# Tuning a nanobody against MinC

The target is the probable septum site-determining protein MinC from Acidihalobacter.

Target sequence: MSAPAHDRTGAAPAFELKGSRFTLSVLNLRSTDLNAIGAQLAATVAQAPGFLAQAPVVLEPATGLDTAMLDLTALADLLRTHGLIPVGLRGGDDALRQRAQTSRLALLGEGGMPAQNAPASTTAPAPASTPASAPVAASRAAVRVQDRPVRSGQQVYAAGGDLVVLGAVSAGAEVIADGSIHVYGALRGRALAGARGDESAHIFCQAMEAELLSIAGCYRLFEEADPTLHGHTAHVHLNDDRLLVDAL

Starting nanobody: QVQLVESGGRLVQTGGSLRLSCAASGDTFSRYDMGWFRQAPGKEREFVAAIYALTSFAYYADSVAGRFTISRDNAKNTVALQMNSLKPEDTAIYYCAARPAGRRLGEFAYWGQGTQVTVSS

In silico complex, binder last:
């Protein structure tokens, strides 16, 4: 029932929880020197006094910035002094993200707008890896069945869905899917699940002998056999930013 | 940081072919997945093609599949888009883009300035 009106047992709900999207400013940190940050914030506010007032901002350390000594609490307080409201952290290493939780910053897992060399200032690029707009149809994901072994030098790609291989995947072969991959046989070659960014994709194989496993671009190379995994039935999945291979 | 410069955009007739090139500098090219995007006047930027850094896997938007081919040359630090059987609908500014490979897929974070492709009748 979409309307909880009269059947609310005499009381309206106190709230409704909905997902929504908001465009937030991103503060790209190029320095961890709080004095330098503070001076720049003061100058920026002076140039546009109302522009930053009460603005929600997401902190993002620049690639390669050493944040080991960054005091997030002090940085958050500095931002509040200048009228900014720090609401989250995007990026950063595990240590910084741990400190962000103690500083009451939300951890943002999905990227924002591209910043470098963007040609249109008003329209964010919509790369294929961006989550799609709400599709209306509840259609079943496609499943491609490969009923022959995949041999060295061959590539099999299941666009838009899952791949099921009824046989072996030889060394030097590649199997790719936008969704999950199931190998009913030895996986000796390379497997790339979630190839367009589906982090919920899985790889299953009857015998784990792979050269490379990838889910949503997170990969693991197997230059030497891992005796705890080699030849075992395996389940491969992402947990946070790590590709896990579980022997079954 | 990687910098990207596109070249090769020009006016071509319907049914013609064109090869775009993107030169990368400022970082190790083999560490990036590469892509091409395009934006027609009055439309949102749309995905065209991408190629992984570590494998031969490349994938395409449905509208260009079978006509366009993305390739990369790590020795020259370039990515190319071969466009065949061009249609007026392919008229757009084409952008080269890069994202770091090997970790969790992120958005394409690095962009070139774009090169104009115009397809006339």
């Amino acid at each position: 029932m979409s309307a909880p009106a009269h059947d609310r047992t005499g009381a309206a709900p106190a709230f409704e929880l909905k997902g929504s999207r908001f465009t937030l400013s991103v503060l790209n940190l190029r320095s961890t020197d709080l004095n330098a940050i503070g001076a720049q914030l003061a100058a920026t506010v002076a140039q546009a006094p109302g522009f930053l007032a009460q603005a929600p901002v997401v902190l993002e350390p620049a690639t390669g910035l050493d944040t080991a000594m960054l005091d997030l609490t002090a940085l958050a307080d500095l931002l509040r002094t200048h009228g900014l409201i720090p609401v989250g952290l995007r990026g950063g290493d595990d240590a910084l993200r741990q400190r962000a939780q103690t500083s009451r910053l939300a951890l943002l897992g999905e990227g924002g707008m591209p910043a470098q060399n963007a040609p249109a200032s008003t329209t964010a690029p919509a790369p294929a890896s961006t989550p799609a707009s709400a599709p209306v149809a509840a259609s079943r994901a496609a499943v491609r069945v490969q009923d022959r072994p995949v041999r060295s030098g061959q590539q099999v790609y299941a666009a838009g869905g899952d791949l099921v291989v009824l046989g072996a995947v030889s060394a030097g072969a590649e199997v790719i899917a936008d969704g999950s991959i199931h190998v009913y046989g030895a996986l000796r070659g390379r497997a790339l699940a979630g190839a367009r960014g589906d982090e919920s994709a899985h790889i299953f194989c009857q015998a784990m002998e792979a050269e490379l496993l990838s889910i949503a671009g997170c990969y693991r190379l197997f230059e030497e056999a891992d005796p705890t995994l080699h030849g075992h039935t395996a389940h491969v999945h992402l947990n946070d930013d790590r590709l896990l291979v579980d022997a079954l | 940081q990687v910098q990207l410069v596109e070249s090769g955009g020009r006016l071509v007739q319907t049914g013609g072919s064109l090869r775009l090139s993107c030169a990368a500098s400022g970082d190790t090219f083999s560490r990036y997945d590469m892509g091409w995007f395009r934006q027609a006047p009055g439309k949102e930027r749309e995905f065209v093609a991408a190629i992984y850094a570590l494998t031969s896997f490349a994938y395409y938007a449905d509208s260009v599949a079978g006509r366009f081919t993305i390739s990369r040359d790590n020795a020259k630090n370039t990515v190319a888009l071969q466009m065949n059987s061009l249609k007026p609908e392919d008229t757009a500014i084409y952008y080269c883009a890069a994202r770091p490979a090997g970790r969790r897929l992120g958005e394409f974070a690095y962009w070139g300035q774009g090169t104009q492709v115009t397809v006339s009748s």

Residues are numbered sequentially along each chain, not by an antibody scheme.

The site spans target strands bearing Y157, I176, L192 and Y219, and loops bearing A195 to G197, E199, A216, G217 and D241. The binder's CDR2 lies mainly against the strands, while its CDR3 reaches the loops.

All structures and outcomes here are computed predictions of the interface, not measurements. Each step is compared with the baseline, the best design up to that point.

## Step 1

Problem: Classify Y59H, in the binder's CDR2, as predicted to enhance, reduce or leave affinity unchanged.

Solution: It is predicted to reduce affinity greatly, so the starting design remains the baseline. Both tyrosine and histidine lie against target R196, but the binder adopts a different pose. The larger tyrosine ring may support the arginine better, though the retained contact leaves the cause unclear.

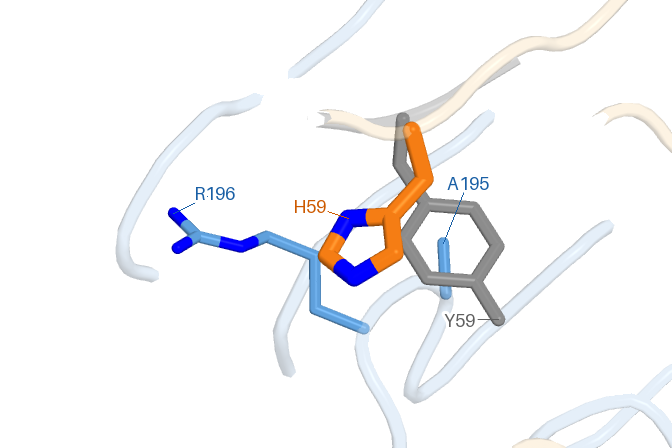
Y59H near target A195 and R196, with the old binder overlaid on the new pose; close-ups show old side chains gray, new ones orange and target residues blue. Here and below, any dashes link polar atoms that lie close in one sampled model; the text counts only contacts that most of the models share.

## Step 2

Problem: What is the expected affinity change for F108Y, in CDR3?

Solution: A predicted increase, and F108Y joins the baseline. Neither ring makes a lasting contact with the target, so direct contacts do not explain the gain. The binder repositions, and the added hydroxyl may act indirectly through the shape of CDR3.

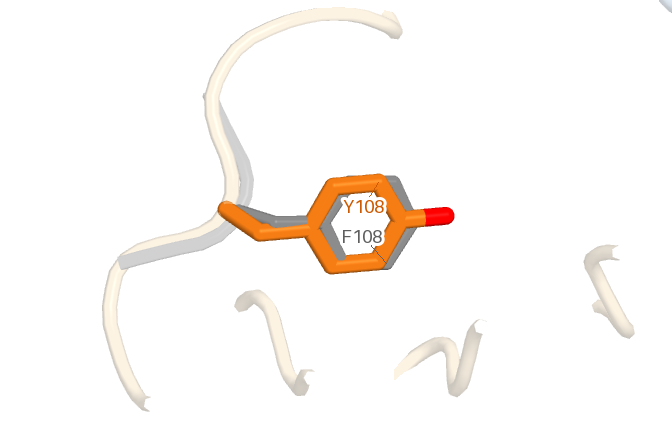
F108Y, with the old binder overlaid on the new pose and no target residue near enough to draw.

## Step 3

Problem: True or false: L54E in CDR2 with R104N in CDR3 weakens predicted binding.

Solution: True, by a large margin, and the pair is dropped. In the baseline, binder L54 rests against target L212 and Y219, while binder R104 forms salt bridges with target E199 and D241. The variant cannot be placed reliably. A charge on a hydrophobic patch and the loss of a cation between two acids are both plausible causes.

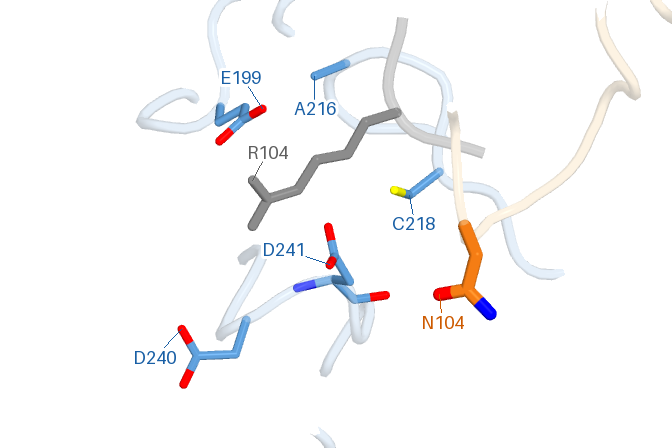
R104N overlaid on the earlier pose, near target E199, D240 and D241.

## Step 4

Problem: How would you describe the predicted impact of L105V, in CDR3, on binding?

Solution: Negative, most likely, so leucine stays. Binder L105 nestles against target R196, G197, A216 and G217 and makes a backbone-to-backbone hydrogen bond with A216. Valine holds none of these contacts steadily, perhaps because it is too short. The binder moves, and new contacts from its D33 and Y52 to target Y219, and from its D62 to target R196, do not compensate.

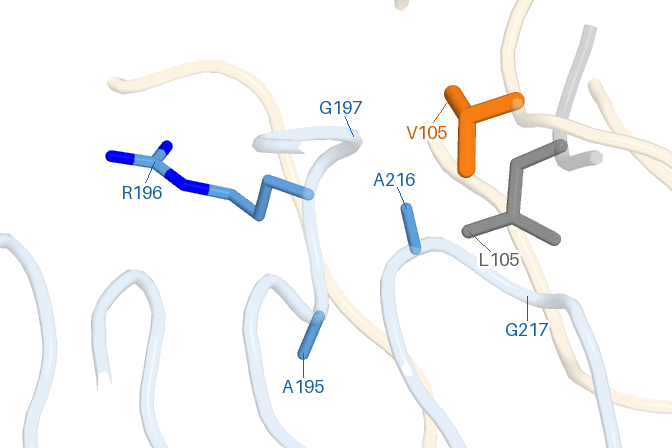
L105V beside target R196, G197, A216 and G217.

## Step 5

Problem: Is S56D, in CDR2, predicted to be affinity-enhancing, affinity-reducing or neutral?

Solution: Neutral in the prediction, and the baseline keeps serine. Binder S56 hydrogen-bonds to target Q155, whereas aspartate finds no consistent partner as the binder adjusts its position. That hydrogen bond therefore appears dispensable.

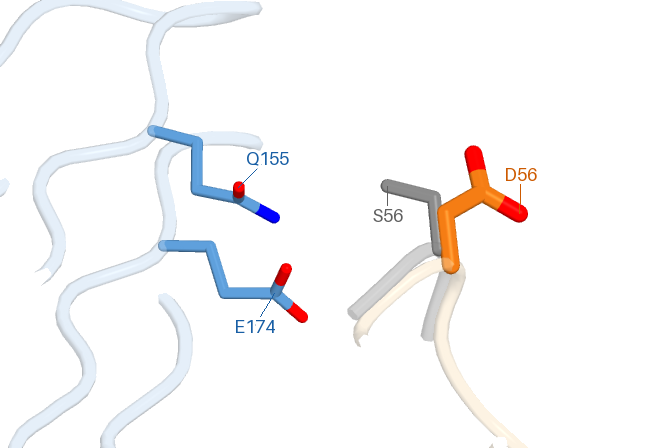
S56D near target Q155 and E174.

## Step 6

Problem: What affinity change is expected from Y52K with L54E, both in CDR2?

Solution: A large predicted decrease, so neither is kept. Binder Y52 leans on target L192 and hydrogen-bonds to the backbone of A195, and binder L54 covers target L212 and Y219. The variant has no dependable docked position. Two charges probably suit this hydrophobic surface poorly. L54E also appears in step 3, but never alone, so its share is unknown.

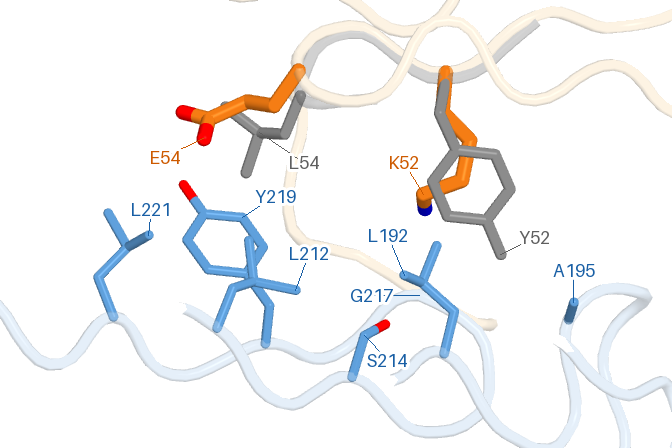
Y52K and L54E overlaid on the earlier pose, near target L192, A195, L212 and Y219.

## Step 7

Problem: True or false: F57P, in CDR2, makes the nanobody a weaker binder in the model.

Solution: True, predicted binding becomes far weaker, and phenylalanine stays. The F57 ring sits against target Y157, I176 and A195. With proline, no convincing complex emerges. Proline removes the ring and restricts the backbone, and either change could unseat CDR2.

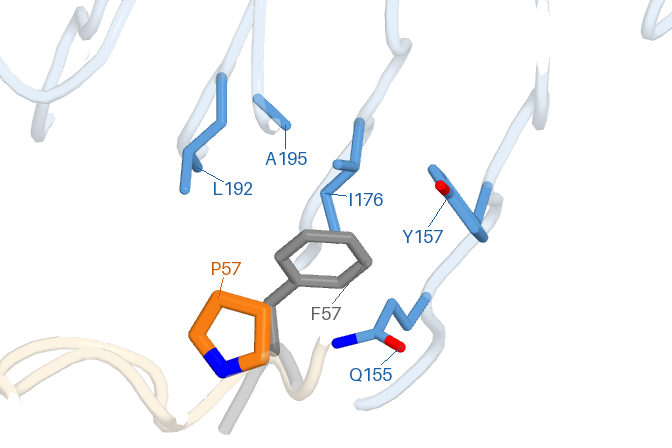
F57P overlaid on the earlier pose, near target Y157, I176 and A195.

## Step 8

Problem: How would you describe the modelled impact of F57V in CDR2 with P100R in CDR3?

Solution: Strongly negative, most likely, and the baseline stands. The variant's placement is uncertain. Valine is hydrophobic but probably too small to span target Y157, I176 and A195 as phenylalanine does. Binder P100 has no regular target contact, yet it may shape CDR3, so neither edit can take the blame alone.

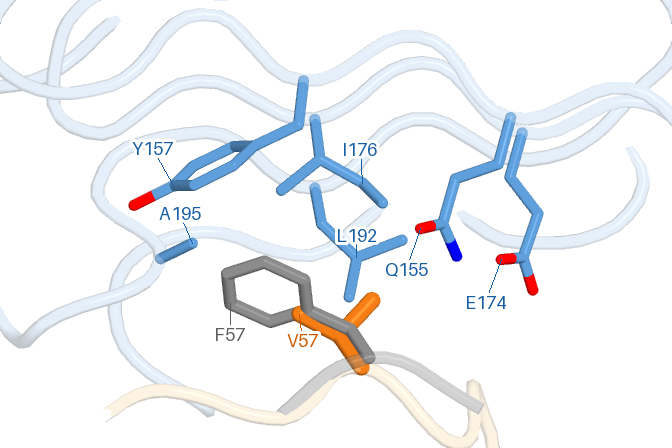
F57V overlaid on the earlier pose, near target Y157, I176 and A195.

## Step 9

Problem: Classify the predicted effect of A109H, in CDR3, as enhancing, reducing or neutral.

Solution: Neutral, and the edit is not carried forward. The binder settles somewhat differently, but neither alanine nor histidine stays in touch with the target. The position seems to have room for a larger side chain without profiting from this one.

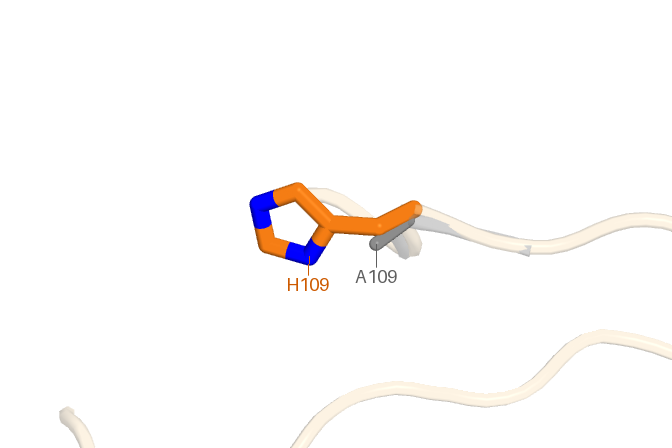
A109H, with the old binder overlaid on the new pose and no target residue within drawing range.

## Step 10

Problem: What is the expected affinity change for A101S with A109D, both in CDR3?

Solution: A predicted increase, and both join F108Y in the baseline. Binder position 101 only grazes target Y219 before and after, and position 109 still lacks a lasting contact. The binder's placement changes, but the contacts do not explain the gain. The more polar side chains may influence the loop's conformation, and neither edit can be credited separately.

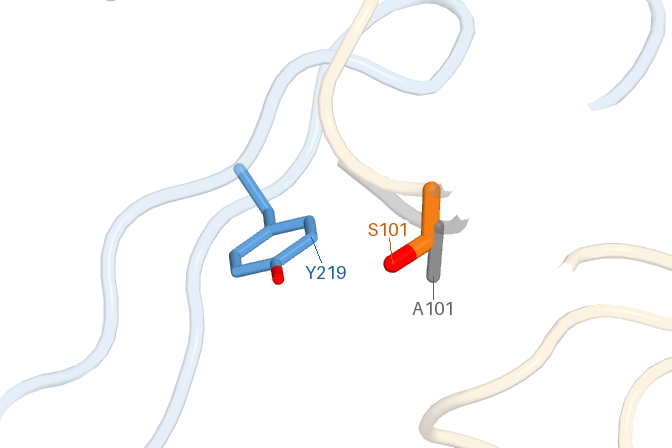
A101S beside target Y219.

## Step 11

Problem: True or false: Y52T with S56Y, both in CDR2, lowers predicted affinity.

Solution: True, it falls sharply, and both are discarded. The model finds no reliable binding position. Threonine is probably too short to reproduce the contacts of binder Y52 with target L192 and A195, while tyrosine replaces the small serine beside target Q155. Step 5 suggests that serine's hydrogen bond is expendable, leaving the lost ring at 52 or crowding at 56 as likelier causes.

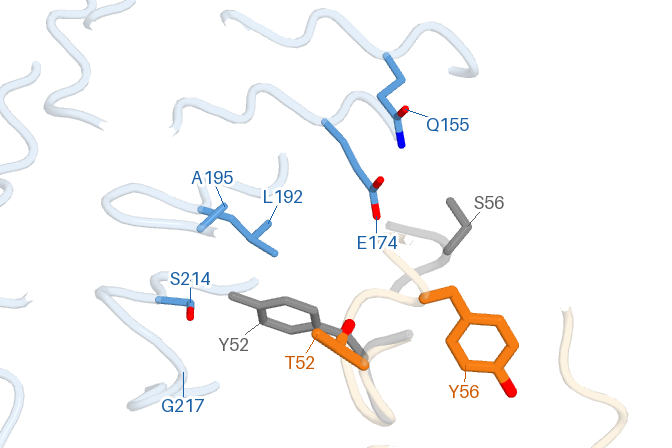
S56Y and Y52T overlaid on the earlier pose, near target Q155, E174, L192 and A195.

## Step 12

Problem: How would you describe the predicted impact of S101I with R104H, both in CDR3?

Solution: Very negative, most likely, so the baseline holds. Isoleucine makes fuller contact with target Y219, but histidine lies against target R242 in place of arginine's salt bridges to E199 and D241. As the binder moves, its L105 loses target G197 and the backbone bond to A216, despite added contacts around target Y219 and L221. Histidine, shorter and mostly uncharged, plausibly cannot hold the acidic pair, though the two edits are not separated.

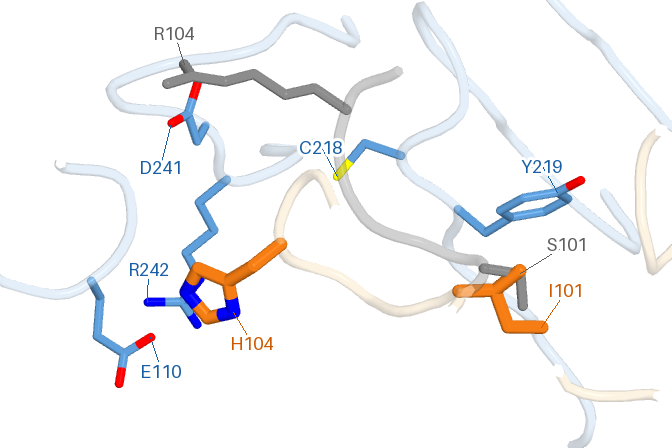
R104H and S101I near target Y219, D241 and R242, with the old binder overlaid on the new pose.

## Step 13

Problem: Is F57Y, in CDR2, predicted to enhance affinity, reduce it or be neutral?

Solution: It reduces predicted affinity greatly and is not adopted. Tyrosine keeps the contacts with target Y157, I176 and A195 and even adds a hydrogen bond to Y157, so lost contacts here are not the explanation. The binder moves, perhaps to accommodate the hydroxyl. With steps 7 and 8, this suggests a spot closely fitted to phenylalanine.

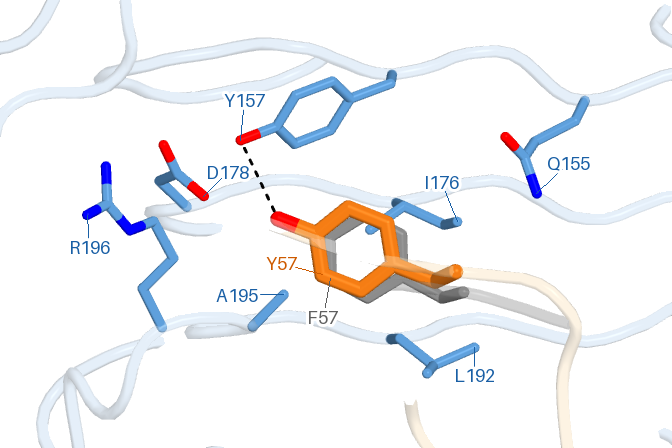
F57Y among target Y157, I176, D178 and A195.

## Step 14

Problem: What affinity change is expected for T55L, in CDR2?

Solution: None to speak of in the prediction, so threonine stays. Leucine keeps threonine's contacts with target E174 and L192 and also reaches L212. In the adjusted pose, binder F57 touches target L192, and binder S56 trades its original bond to target Q155 for backbone bonds to Q155 and E174. More contacts need not mean a better interface.

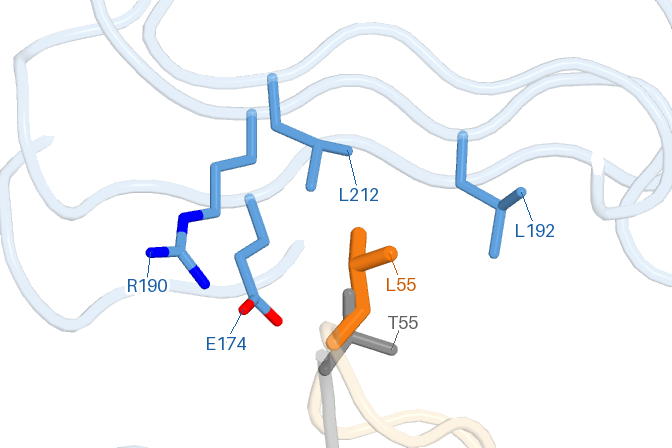
T55L near target E174, L192 and L212, with the old binder overlaid on the new pose.

## Step 15

Problem: True or false: G102L, in CDR3, is predicted to weaken binding.

Solution: True, and severely, so glycine is retained. Binder G102 just skims target G217, C218 and Y219. Leucine presses against Y219, but the binder is displaced, its L54 leaving target L212 and its S56 losing the bond to target Q155. This close approach may need glycine's small size or backbone flexibility.

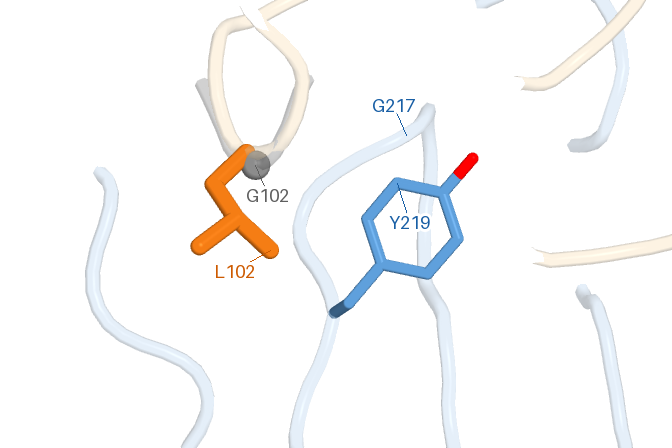
G102L near target G217 and Y219, with the old binder overlaid on the new pose.

## Step 16

Problem: How would you describe the computed impact of L105A, in CDR3, on binding?

Solution: Heavily negative, most likely, and leucine stays. Alanine preserves the backbone hydrogen bond to target A216 but gives up the packing against R196, G197, A216 and G217. A new contact between binder Y52 and target G217 does not make up for it. Together with step 4, this suggests that leucine's reach matters and the backbone bond alone is insufficient.

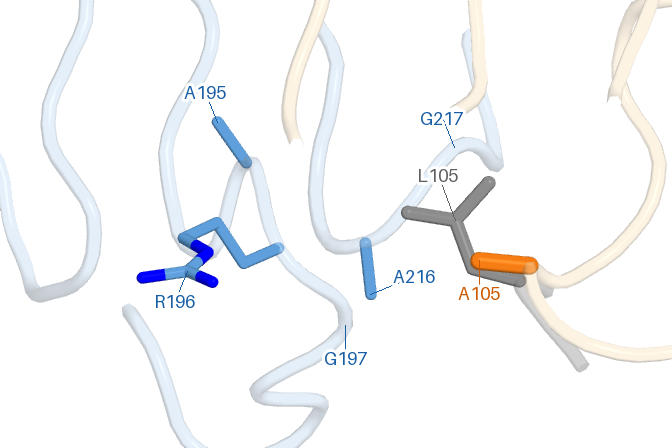
L105A beside target R196, G197, A216 and G217.

## Step 17

Problem: Classify G102S with R103Q, both in CDR3, as enhancing, reducing or neutral for predicted affinity.

Solution: Strongly affinity-reducing in the prediction, and neither is kept. The original binder residues only brush the target stretch from A216 to Y219. Serine now makes a backbone-to-backbone hydrogen bond with target Y219, and glutamine meets target R220. The repositioned binder gains other contacts too, but its R104 loses the salt bridge to target E199, and its S56 the bond to target Q155. This fits a preference for glycine at 102, although R103Q may contribute.

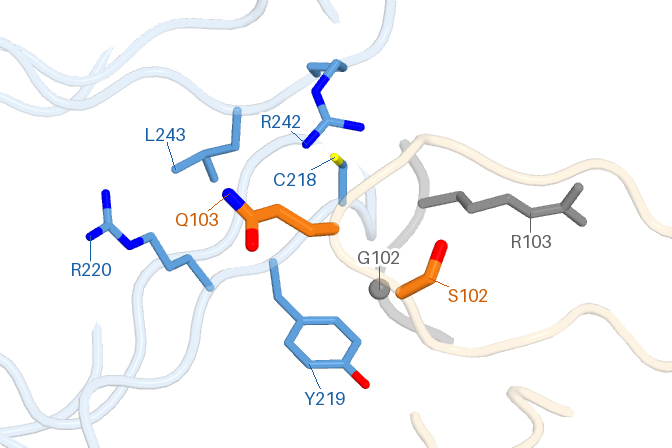
R103Q and G102S near target C218, Y219 and R220, with the old binder overlaid on the new pose.

## What the predictions favor

The best design carries A101S, F108Y and A109D. It is predicted to bind far better than the start, with a confidently modelled interface.

Final sequence: QVQLVESGGRLVQTGGSLRLSCAASGDTFSRYDMGWFRQAPGKEREFVAAIYALTSFAYYADSVAGRFTISRDNAKNTVALQMNSLKPEDTAIYYCAARPSGRRLGEYDYWGQGTQVTVSS

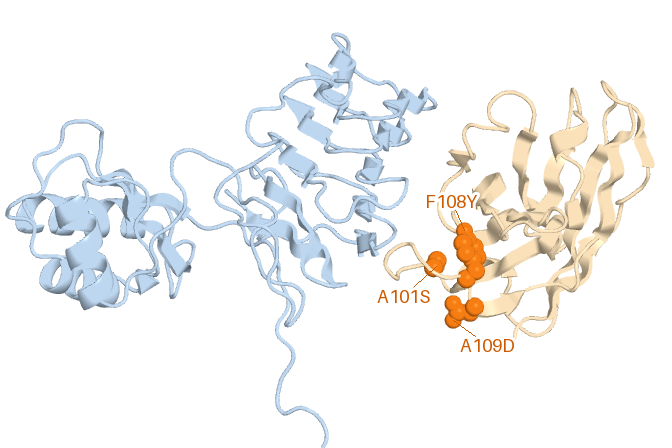
The final complex, with the target pale blue, the binder pale orange and side chains that differ from the start as orange spheres.

In CDR2, the predictions favor phenylalanine at 57 against target Y157, I176 and A195, and tyrosine at 59 against target R196. They also support keeping binder Y52 and L54 on the hydrophobic surface of target L192, L212 and Y219, although these are edited only in pairs. Binder positions 55 and 56 are more forgiving, accepting leucine and aspartate respectively.

In CDR3, they favor leucine at 105 between the target's R196 and A216 loops, and glycine at 102. Arginine at 104 suits target E199 and D241, again on evidence from paired edits. The gains come from polar edits at the edge of the interface or away from it, for reasons the contacts leave open.

The models argue against shrinking the main packing residues, putting charges on the hydrophobic patch, adding a hydroxyl at 57 or adding bulk at 102. An extra contact is a poor trade when it disturbs those that already hold the binder in place.